Side-chain swaps in a nanobody against a Jannaschia DUF3572 domain-containing protein

The target is a DUF3572 domain-containing protein from Jannaschia.

Target sequence: MTQDHAEVIALGALGWLAEADLLDTFMSATGAERDAIRAAAESPEFLGAVLDFALMDDTWVRGICDAQNLSYDSLLRARAALPGGDLPHWT

Starting nanobody, numbered sequentially along the chain: EVQLVESGGGLVQAGGSLRLFCAASGFTLGNYQVAWLRQAPGKRREWVALILKSGGTLYADSVKDRFTISRDNAKNTVSLQMNSLKPEDTAIYFCARLENDDELLWGQGTQVTVSS

The two are predicted to dock like this:
């Protein structure tokens, strides 16, 4: 999976989180502000953080993958293709 | 057989406007999220705009308030309205959709050149 592909997946996840009313929860969990999210969306590091957040809950993973017609493994592989994908970041 | 074809590129003076189109065949664009990406010479391909299946939109900060992504379901197209163009917007522009877990579907791209 290329980084370009992973970025598109992560943007879709961010959009899904916004539509599911989880954007406030994401901002609280990461410390991101609403205006900073737009600037940060150009950053592969931030898009990696979006996937880290989404991967915390199986229901969110299913919703994101269903909306994008992706298998569950796609979010994990997309995370690995973005910066910091080899670092411990949850549990 | 599914395809995306970008069009509407050209030469434009700085401060000008241009509208790009992404035409789909073999599938319904409204059932997918669609992204516009661009690649300038010697640079990585970068994301510029996304339209979700729901119609929600996201923009890269560098194009925010200047570019507008929209979808026309009747024509099965996605468009990118680009206003207040700058020389740094010069690039090949691609529209893309997720094909499956490992592949993006995109076209050959359309050249946009902004002269000062």
């Amino acid at each position: 999976m290329t980084q370009d592909h992973a970025e598109v997946i992560a943007l879709g996840a961010l959009g899904w989180l916004a539509e599911a009313d989880l954007l406030d929860t994401f901002m609280s969990a990461t410390g991101a502000e609403r205006d900073a999210i737009r600037a940060a969306a150009e950053s592969p590091e931030f898009l990696g953080a979006v996937l880290d957040f989404a991967l915390m809950d199986d229901t969110w993973v299913r919703g994101i993958c269903d909306a994008q017609n992706l298998s569950y493994d796609s979010l994990l592989r997309a995370r690995a293709a973005l910066p910091g994908g080899d670092l411990p970041h949850w549990t | 057989e599914v395809q995306l074809v970008e069009s509407g590129g050209g030469l434009v003076q700085a401060g000008g406007s241009l509208r790009l189109f992404c035409a789909a065949s073999g599938f319904t664009l409204g059932n997918y999220q669609v992204a516009w990406l661009r690649q300038a010479p010697g640079k990585r391909r970068e994301w510029v705009a996304l339209i979700l299946k729901s119609g929600g939109t996201l923009y890269a900060d560098s194009v925010k308030d200047r570019f507008t992504i929209s979808r026309d379901n009747a024509k099965n197209t996605v468009s990118l309205q680009m206003n207040s163009l700058k020389p740094e917007d010069t690039a090949i522009y691609f529209c893309a959709r997720l094909e499956n877990d490992d592949e993006l579907l995109w076209g050959q791209g359309t050249q946009v050149t902004v002269s000062s």

All structures and binding effects described here are computed, and none is measured.

Step 1 makes the swaps Q33H and L104H, and our model estimates that they greatly diminish binding relative to the starting design, the initial baseline. The binder's Q33, in CDR1, hydrogen-bonds to target Q68 and the backbone of V8, while its L104, in CDR3, rests against target H5 and V8. The variant has no reliable docked structure. Histidine may reproduce neither glutamine's bonding geometry nor leucine's nonpolar contact, but the effects cannot be separated. Both swaps are dropped.

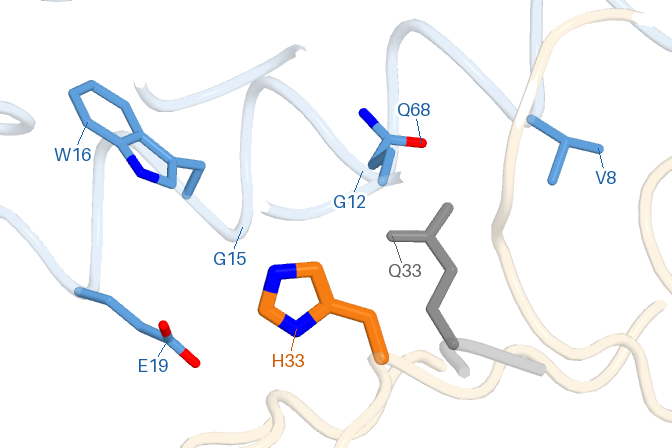
Q33H near target V8, G12 and Q68, with the old side chain in gray, the new one in orange and target residues in blue. The close-ups each come from a single predicted structure, whose polar contacts are dashed; some don't hold up in repeat predictions, and the text doesn't count them.

Step 2 introduces L104F, with which the binder is predicted to track the baseline closely. Phenylalanine keeps leucine's contacts with target H5 and V8 and also reaches D4. Binder A35 and L37 settle against V8 as binder L98 leaves it. This helical patch seems to accept a larger hydrophobic group without rewarding it here, and the baseline stands.

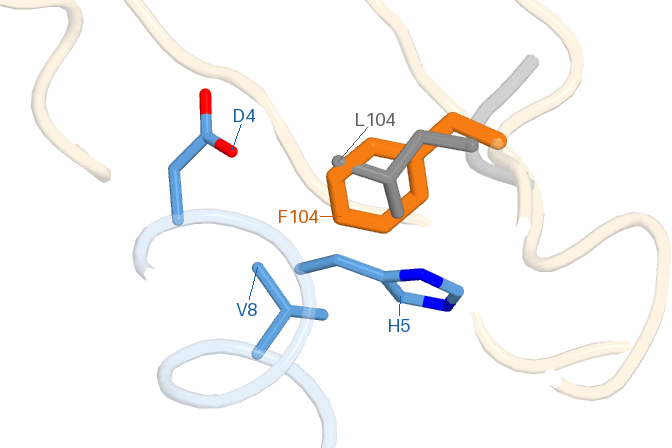
L104F beside target D4, H5 and V8.

In simulations of step 3, the D101H and L104T variant is predicted to bind far less favorably than the baseline. Binder D101, in CDR3, hydrogen-bonds to target S71 and S74 and forms a salt bridge with R77. Histidine lacks that negative charge, and threonine offers target V8 less nonpolar surface than leucine. Either could matter, but the complex is too uncertain to show which. Neither is kept.

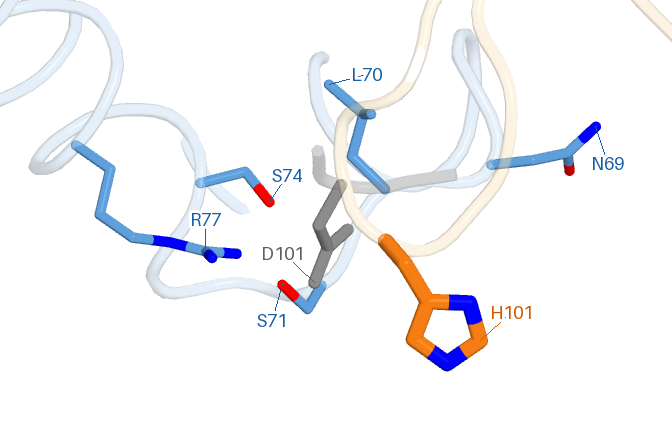
D101H with target S71, S74 and R77.

The L98F variant of step 4 is predicted to be a worse binder than the baseline. Binder L98, in CDR3, sits among target V8, I9, Q68 and L70. No dependable placement emerges with phenylalanine, so its contacts are unknown. A rigid ring may be too bulky for this space, and leucine stays.

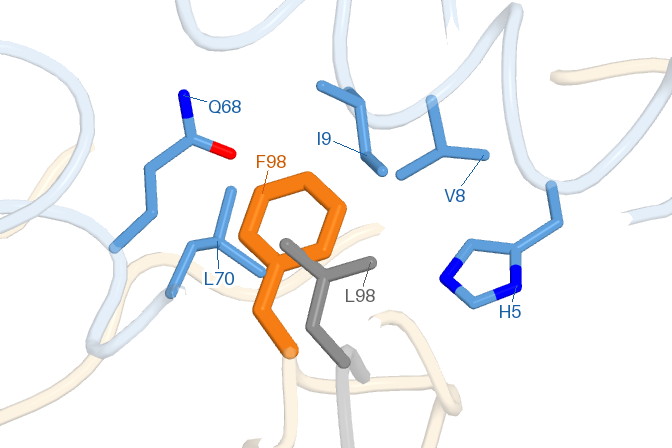
L98F among target V8, I9, Q68 and L70.

Step 5 assesses A35N, and the modelled binder outperforms the baseline. This CDR1 position only grazes target V8 with either side chain, so direct contact does not explain the gain. Elsewhere, binder K53 gains contact with target A67 and a hydrogen bond to the D66 backbone, and the backbone of binder G56 bonds to target E19. Binder Q33 loses its bond to V8, and some framework contacts lapse. A shift in how the nanobody sits may be responsible. A35N joins the baseline.

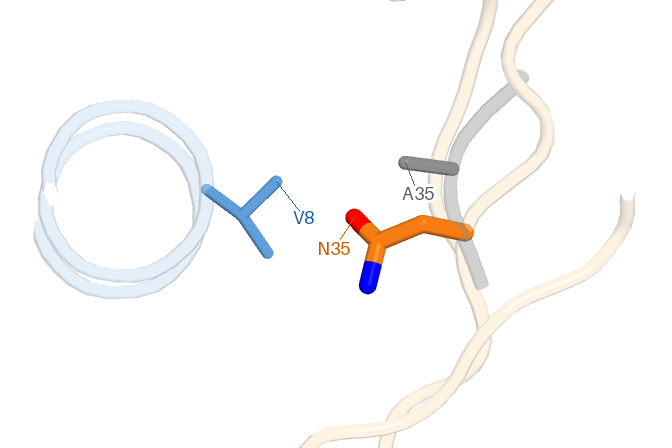
A35N near target V8.

What G56K and N100Y produce in step 6 is essentially unaltered predicted binding. In CDR2, lysine lies against target E19 without forming a salt bridge, replacing glycine's backbone hydrogen bond. In CDR3, N100 skims target H5 and L70, and tyrosine is equally peripheral near N69, S71 and S74. Binder D101 loses its bonds to S71. The larger side chains bring no net benefit and are not retained.

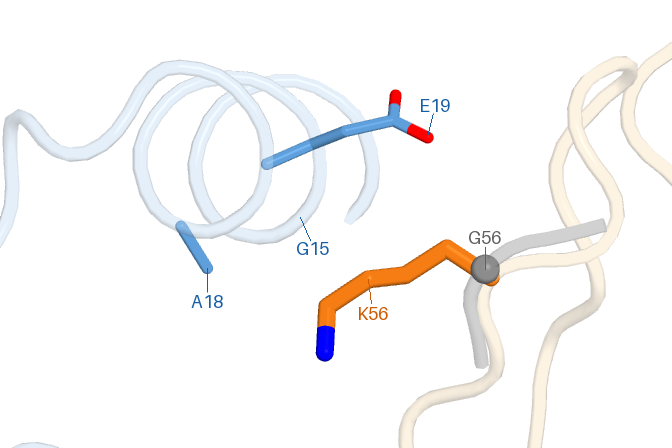
G56K near target G15, A18 and E19.

For step 7, our model estimates that S54N with N100W diminishes binding. The hydroxyl of binder S54, in CDR2, hydrogen-bonds to target E19, whereas asparagine makes only glancing contact. Tryptophan merely brushes target N69. Binder K53 also releases target D66 and A67, and G56 loses its bond to E19. Loosening of CDR2 is a plausible cause, though neither swap is isolated. The baseline stands.

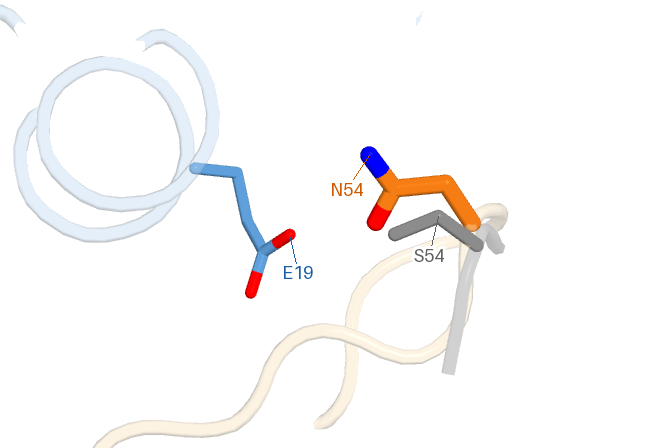
S54N beside target E19.

With Y32S and D101S included in step 8, the binder is expected to stay level with the baseline. Serine at CDR1 position 32 gives up tyrosine's contact with target N69, and binder K53 loses its bond to D66. Serine at 101 still hydrogen-bonds to target S71 but forgoes S74 and the R77 salt bridge. It also removes a negative charge close to target D73, which may offset those losses. The pair is not adopted.

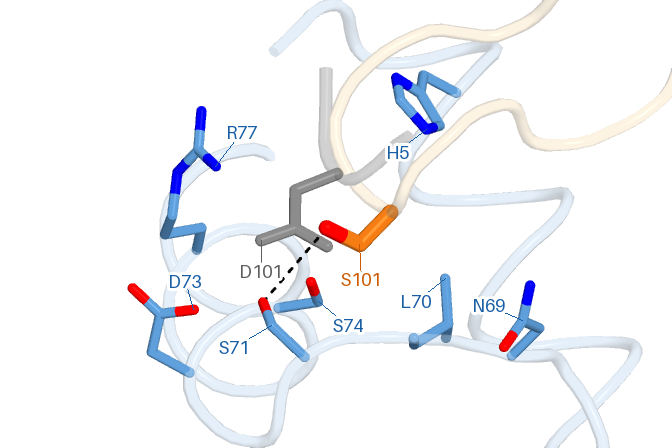
D101S with target S71, D73, S74 and R77.

In simulations of step 9, the L50T variant is predicted to bind less favorably than the baseline. Binder L50, in CDR2, makes a hydrophobic contact with target L11 that the shorter, more polar threonine scarcely maintains. Binder Y32, Q33 and K53 also lose contacts with target N69, Q68 and D66, respectively, while the framework gains contact with target E42. Leucine's reach appears to help seat the nanobody, and it stays.

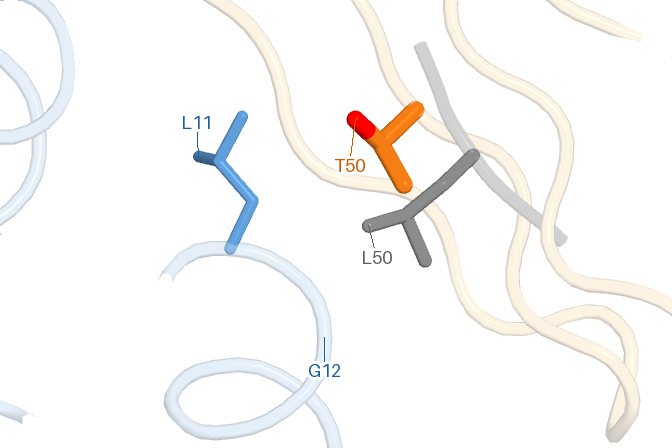
L50T beside target L11 and G12.

Step 10 combines K53W and G56N, giving a worse predicted binder than the baseline. Binder K53, in CDR2, donates hydrogen bonds to target N69 and the D66 backbone. Tryptophan trades these for contact with target W16 and Q68, keeping A67. Asparagine at 56 preserves a bond to target E19, but binder Y32, Q33 and L58 lose packing contacts. The added aromatic surface may not repay the lost polar bonds. Both swaps are discarded.

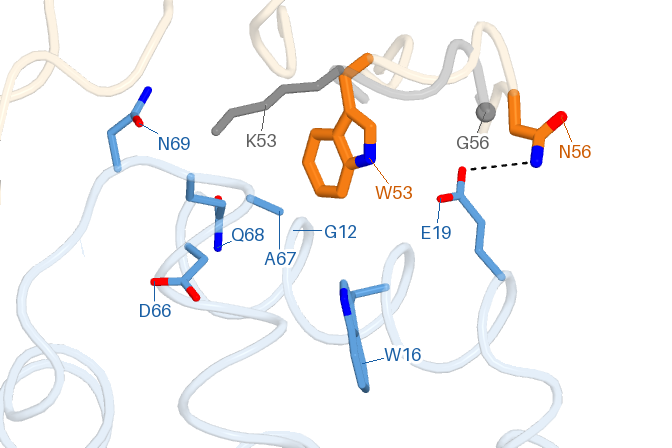
K53W and G56N with target W16, E19, D66, A67 and N69.

Step 11 assesses E103Y, and the modelled binder performs like the baseline. Binder E103, in CDR3, hydrogen-bonds to target H5 through its backbone. Tyrosine has only slight contact there, while binder L58 picks up target L11. The glutamate's charge thus seems dispensable, but a ring offers no advantage and is not carried forward.

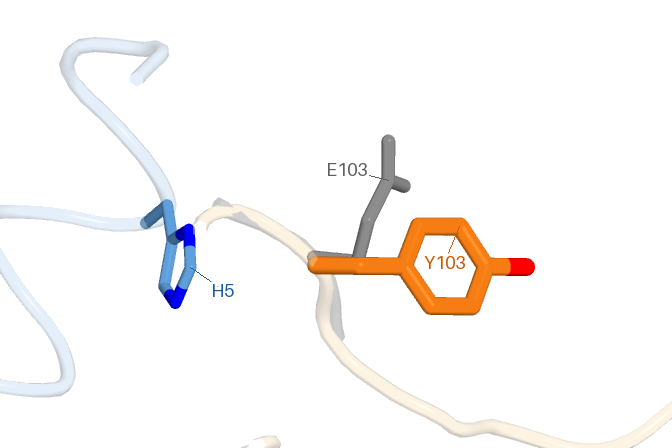
E103Y beside target H5.

What D101Y and D102L produce in step 12 is weaker predicted binding. Both CDR3 aspartates form salt bridges with target R77, and the swaps remove these together. Tyrosine lies against target M1 and R77 and bonds to H5 through its backbone, but abandons S71 and S74. Leucine hardly reaches H5. Since step 8 tolerates serine at 101 with D102 present, R77 may need at least one acidic partner. The aspartates stay.

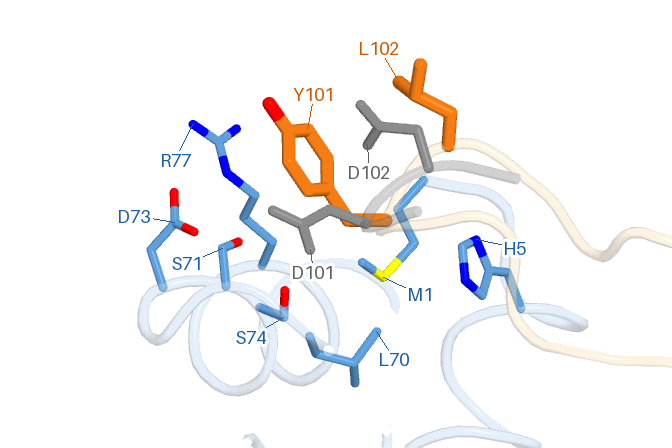
D101Y and D102L with target M1, H5, S71, S74 and R77.

In step 13, our model estimates that K53W with N100Y sharply diminishes binding. The swaps remove the lysine that bonds to target D66 and N69 and enlarge a residue at the edge of the interface. No trustworthy complex results. K53W also features in the decline at step 10, whereas N100Y is tolerated in step 6, which casts suspicion on the tryptophan without isolating it. Neither is kept.

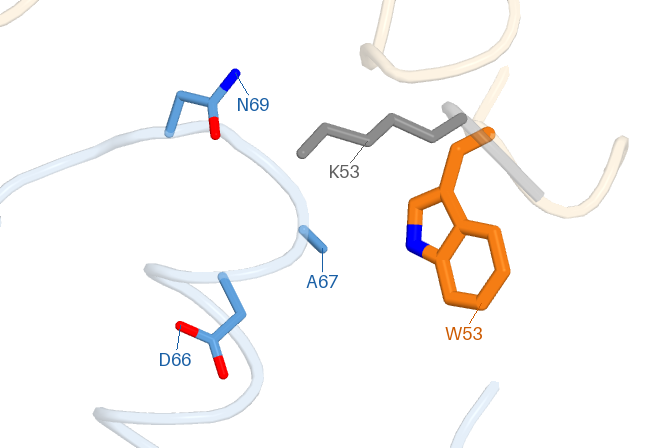
K53W near target D66, A67 and N69.

As long as K53M and L58F are included, in step 14, the binder is predicted to underperform the baseline. Methionine approaches lysine's length but lacks its amine, so the bonds to target D66 and N69 vanish and contact with A67 fades. Phenylalanine, in CDR2, extends leucine's contact with target L14 to G15, while binder Y32 leaves target N69. The result again suggests that the lysine is useful, although L58F may contribute. The baseline stands.

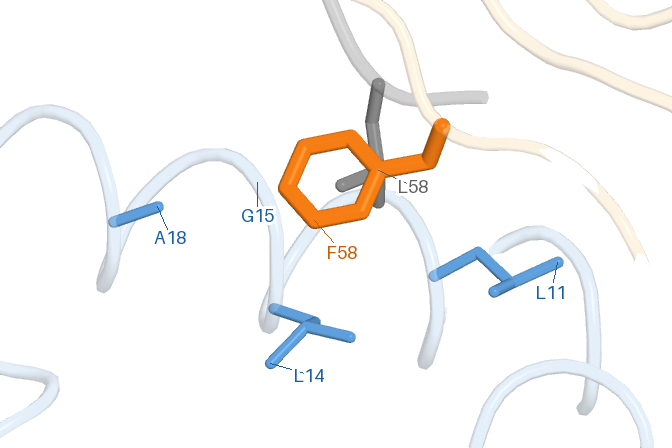
L58F near target L11, L14, G15 and A18.

In simulations of step 15, the L52M and L104F variant is predicted to bind more favorably than the baseline. Methionine, in CDR2, covers target G15 and E19 as leucine does, and phenylalanine keeps H5 and V8. Binder L58 gains target L11, while G56 loses its bond to E19 and L98 leaves I9. These contacts do not clearly explain the gain. Flexible methionine may fit the helix better over G15, which has no side chain, but the neutral result for L104F in step 2 comes from an earlier baseline, so credit remains uncertain. Both swaps join the baseline.

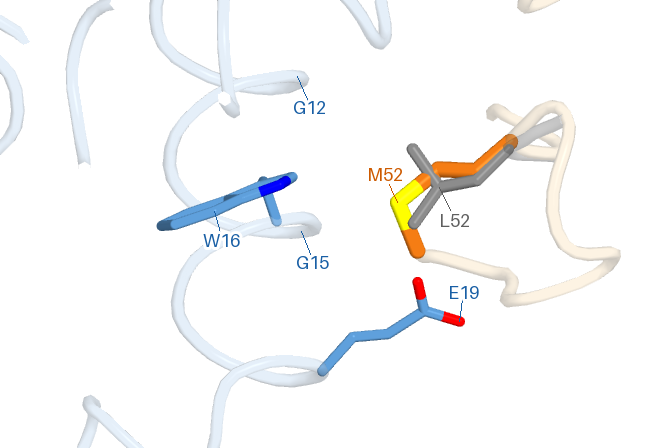
L52M with target G12, G15, W16 and E19.

The Y32K and N100S variant of step 16 is predicted to be a far worse binder than the baseline. Lysine retains little of tyrosine's contact with target N69, and serine, like asparagine, stays marginal near target L70. Binder K53 lets go of target D66 and A67. Similar losses around N69 and D66 are tolerated in step 8, so they may not account for so large a drop. Both swaps are dropped.

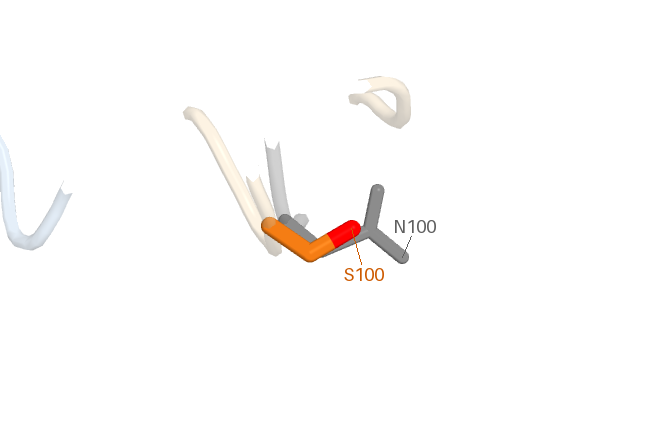
N100S, with no target residue close enough to be drawn.

Step 17 assesses G56S, and the modelled binder performs like the baseline. Glycine is now only just in contact with target E19, whereas serine lies against it and forms a hydrogen bond. Binder Q33 also bonds to target Q68, and M52 reaches W16. Binder S54 already engages E19, so a further donor may add little. Glycine is retained.

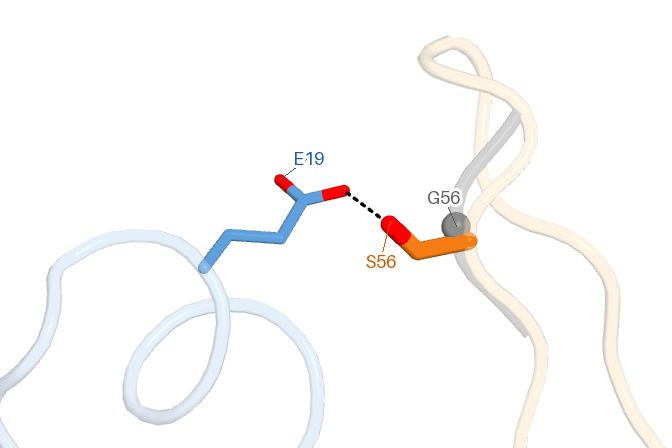
G56S beside target E19.

What L98N and E103S produce in step 18 is tighter predicted binding. Binder L98 contacts target H5, Q68 and L70. Asparagine keeps L70 and donates a hydrogen bond to the Q68 backbone. Serine at 103 loses the backbone bond to H5, and binder D101 lies less closely against R77. A compact amide may suit this site, where a helix gives way to a loop, better than leucine or the phenylalanine of step 4. E103S may also help, and both swaps join the baseline.

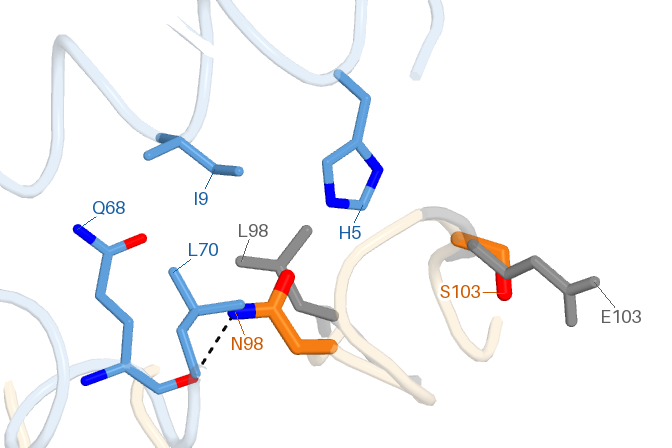
L98N and E103S with target H5, I9, Q68 and L70.

For step 19, our model estimates that Y32L greatly diminishes binding. Tyrosine rests against target N69, but leucine finds no lasting contact. Binder K53 again loses target D66 and A67, although N98 gains a bond to Q68 and D101 moves against R77. The ring may help position the neighboring loops, yet serine is tolerated here alongside D101S in step 8, so any such role depends on context. Tyrosine stays.

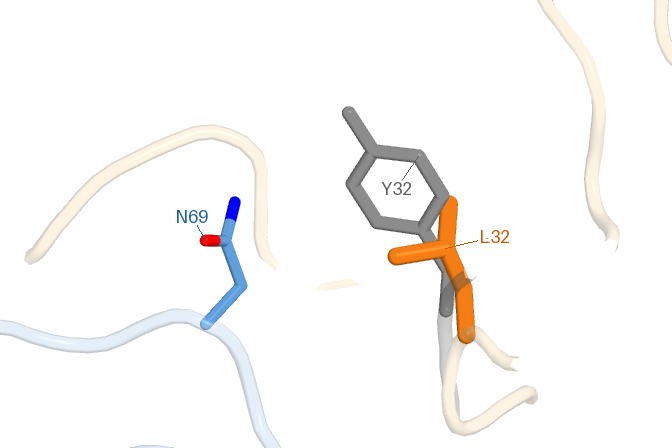
Y32L near target N69.

The best design overall is that of step 18, carrying A35N, L52M, L98N, E103S and L104F. It has a confidently modelled interface and is predicted to bind far better than the starting nanobody.

Final sequence: EVQLVESGGGLVQAGGSLRLFCAASGFTLGNYQVNWLRQAPGKRREWVALIMKSGGTLYADSVKDRFTISRDNAKNTVSLQMNSLKPEDTAIYFCARNENDDSFLWGQGTQVTVSS

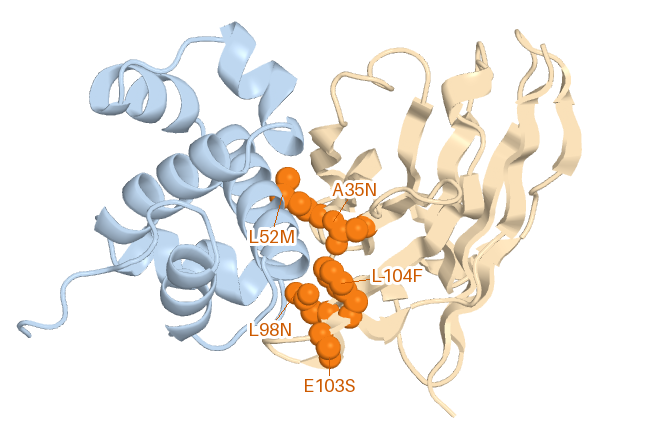
The final complex, with the target in pale blue, the binder in pale orange and side chains that differ from the start as orange spheres.

Against this target, the predictions favor hydrophobic cover for the helix running from H5 to G15, supplied by binder W47, L50, M52, L58 and F104. Position 50 prefers leucine to threonine, and the variants with polar residues at 104 fare badly, though always with a second swap. Polar partners flank this patch, with binder S54 bonding to target E19 and framework R44 pairing with target D4 and E7.

Around target D66 to L70, the predictions favor lysine at binder position 53 and asparagine at 98 as donors to the backbone, with tyrosine at 32 against N69 and glutamine at 33 against Q68. Asparagine at 35 helps, apparently indirectly. Target R77 is best left with an acidic partner, provided by binder D101 and D102. The changes to avoid are a ring at 98, leucine at 32, hydrophobic replacements for K53 and removal of both aspartates together, while the larger side chains tried at 56, 100 and 103 bring no predicted gain.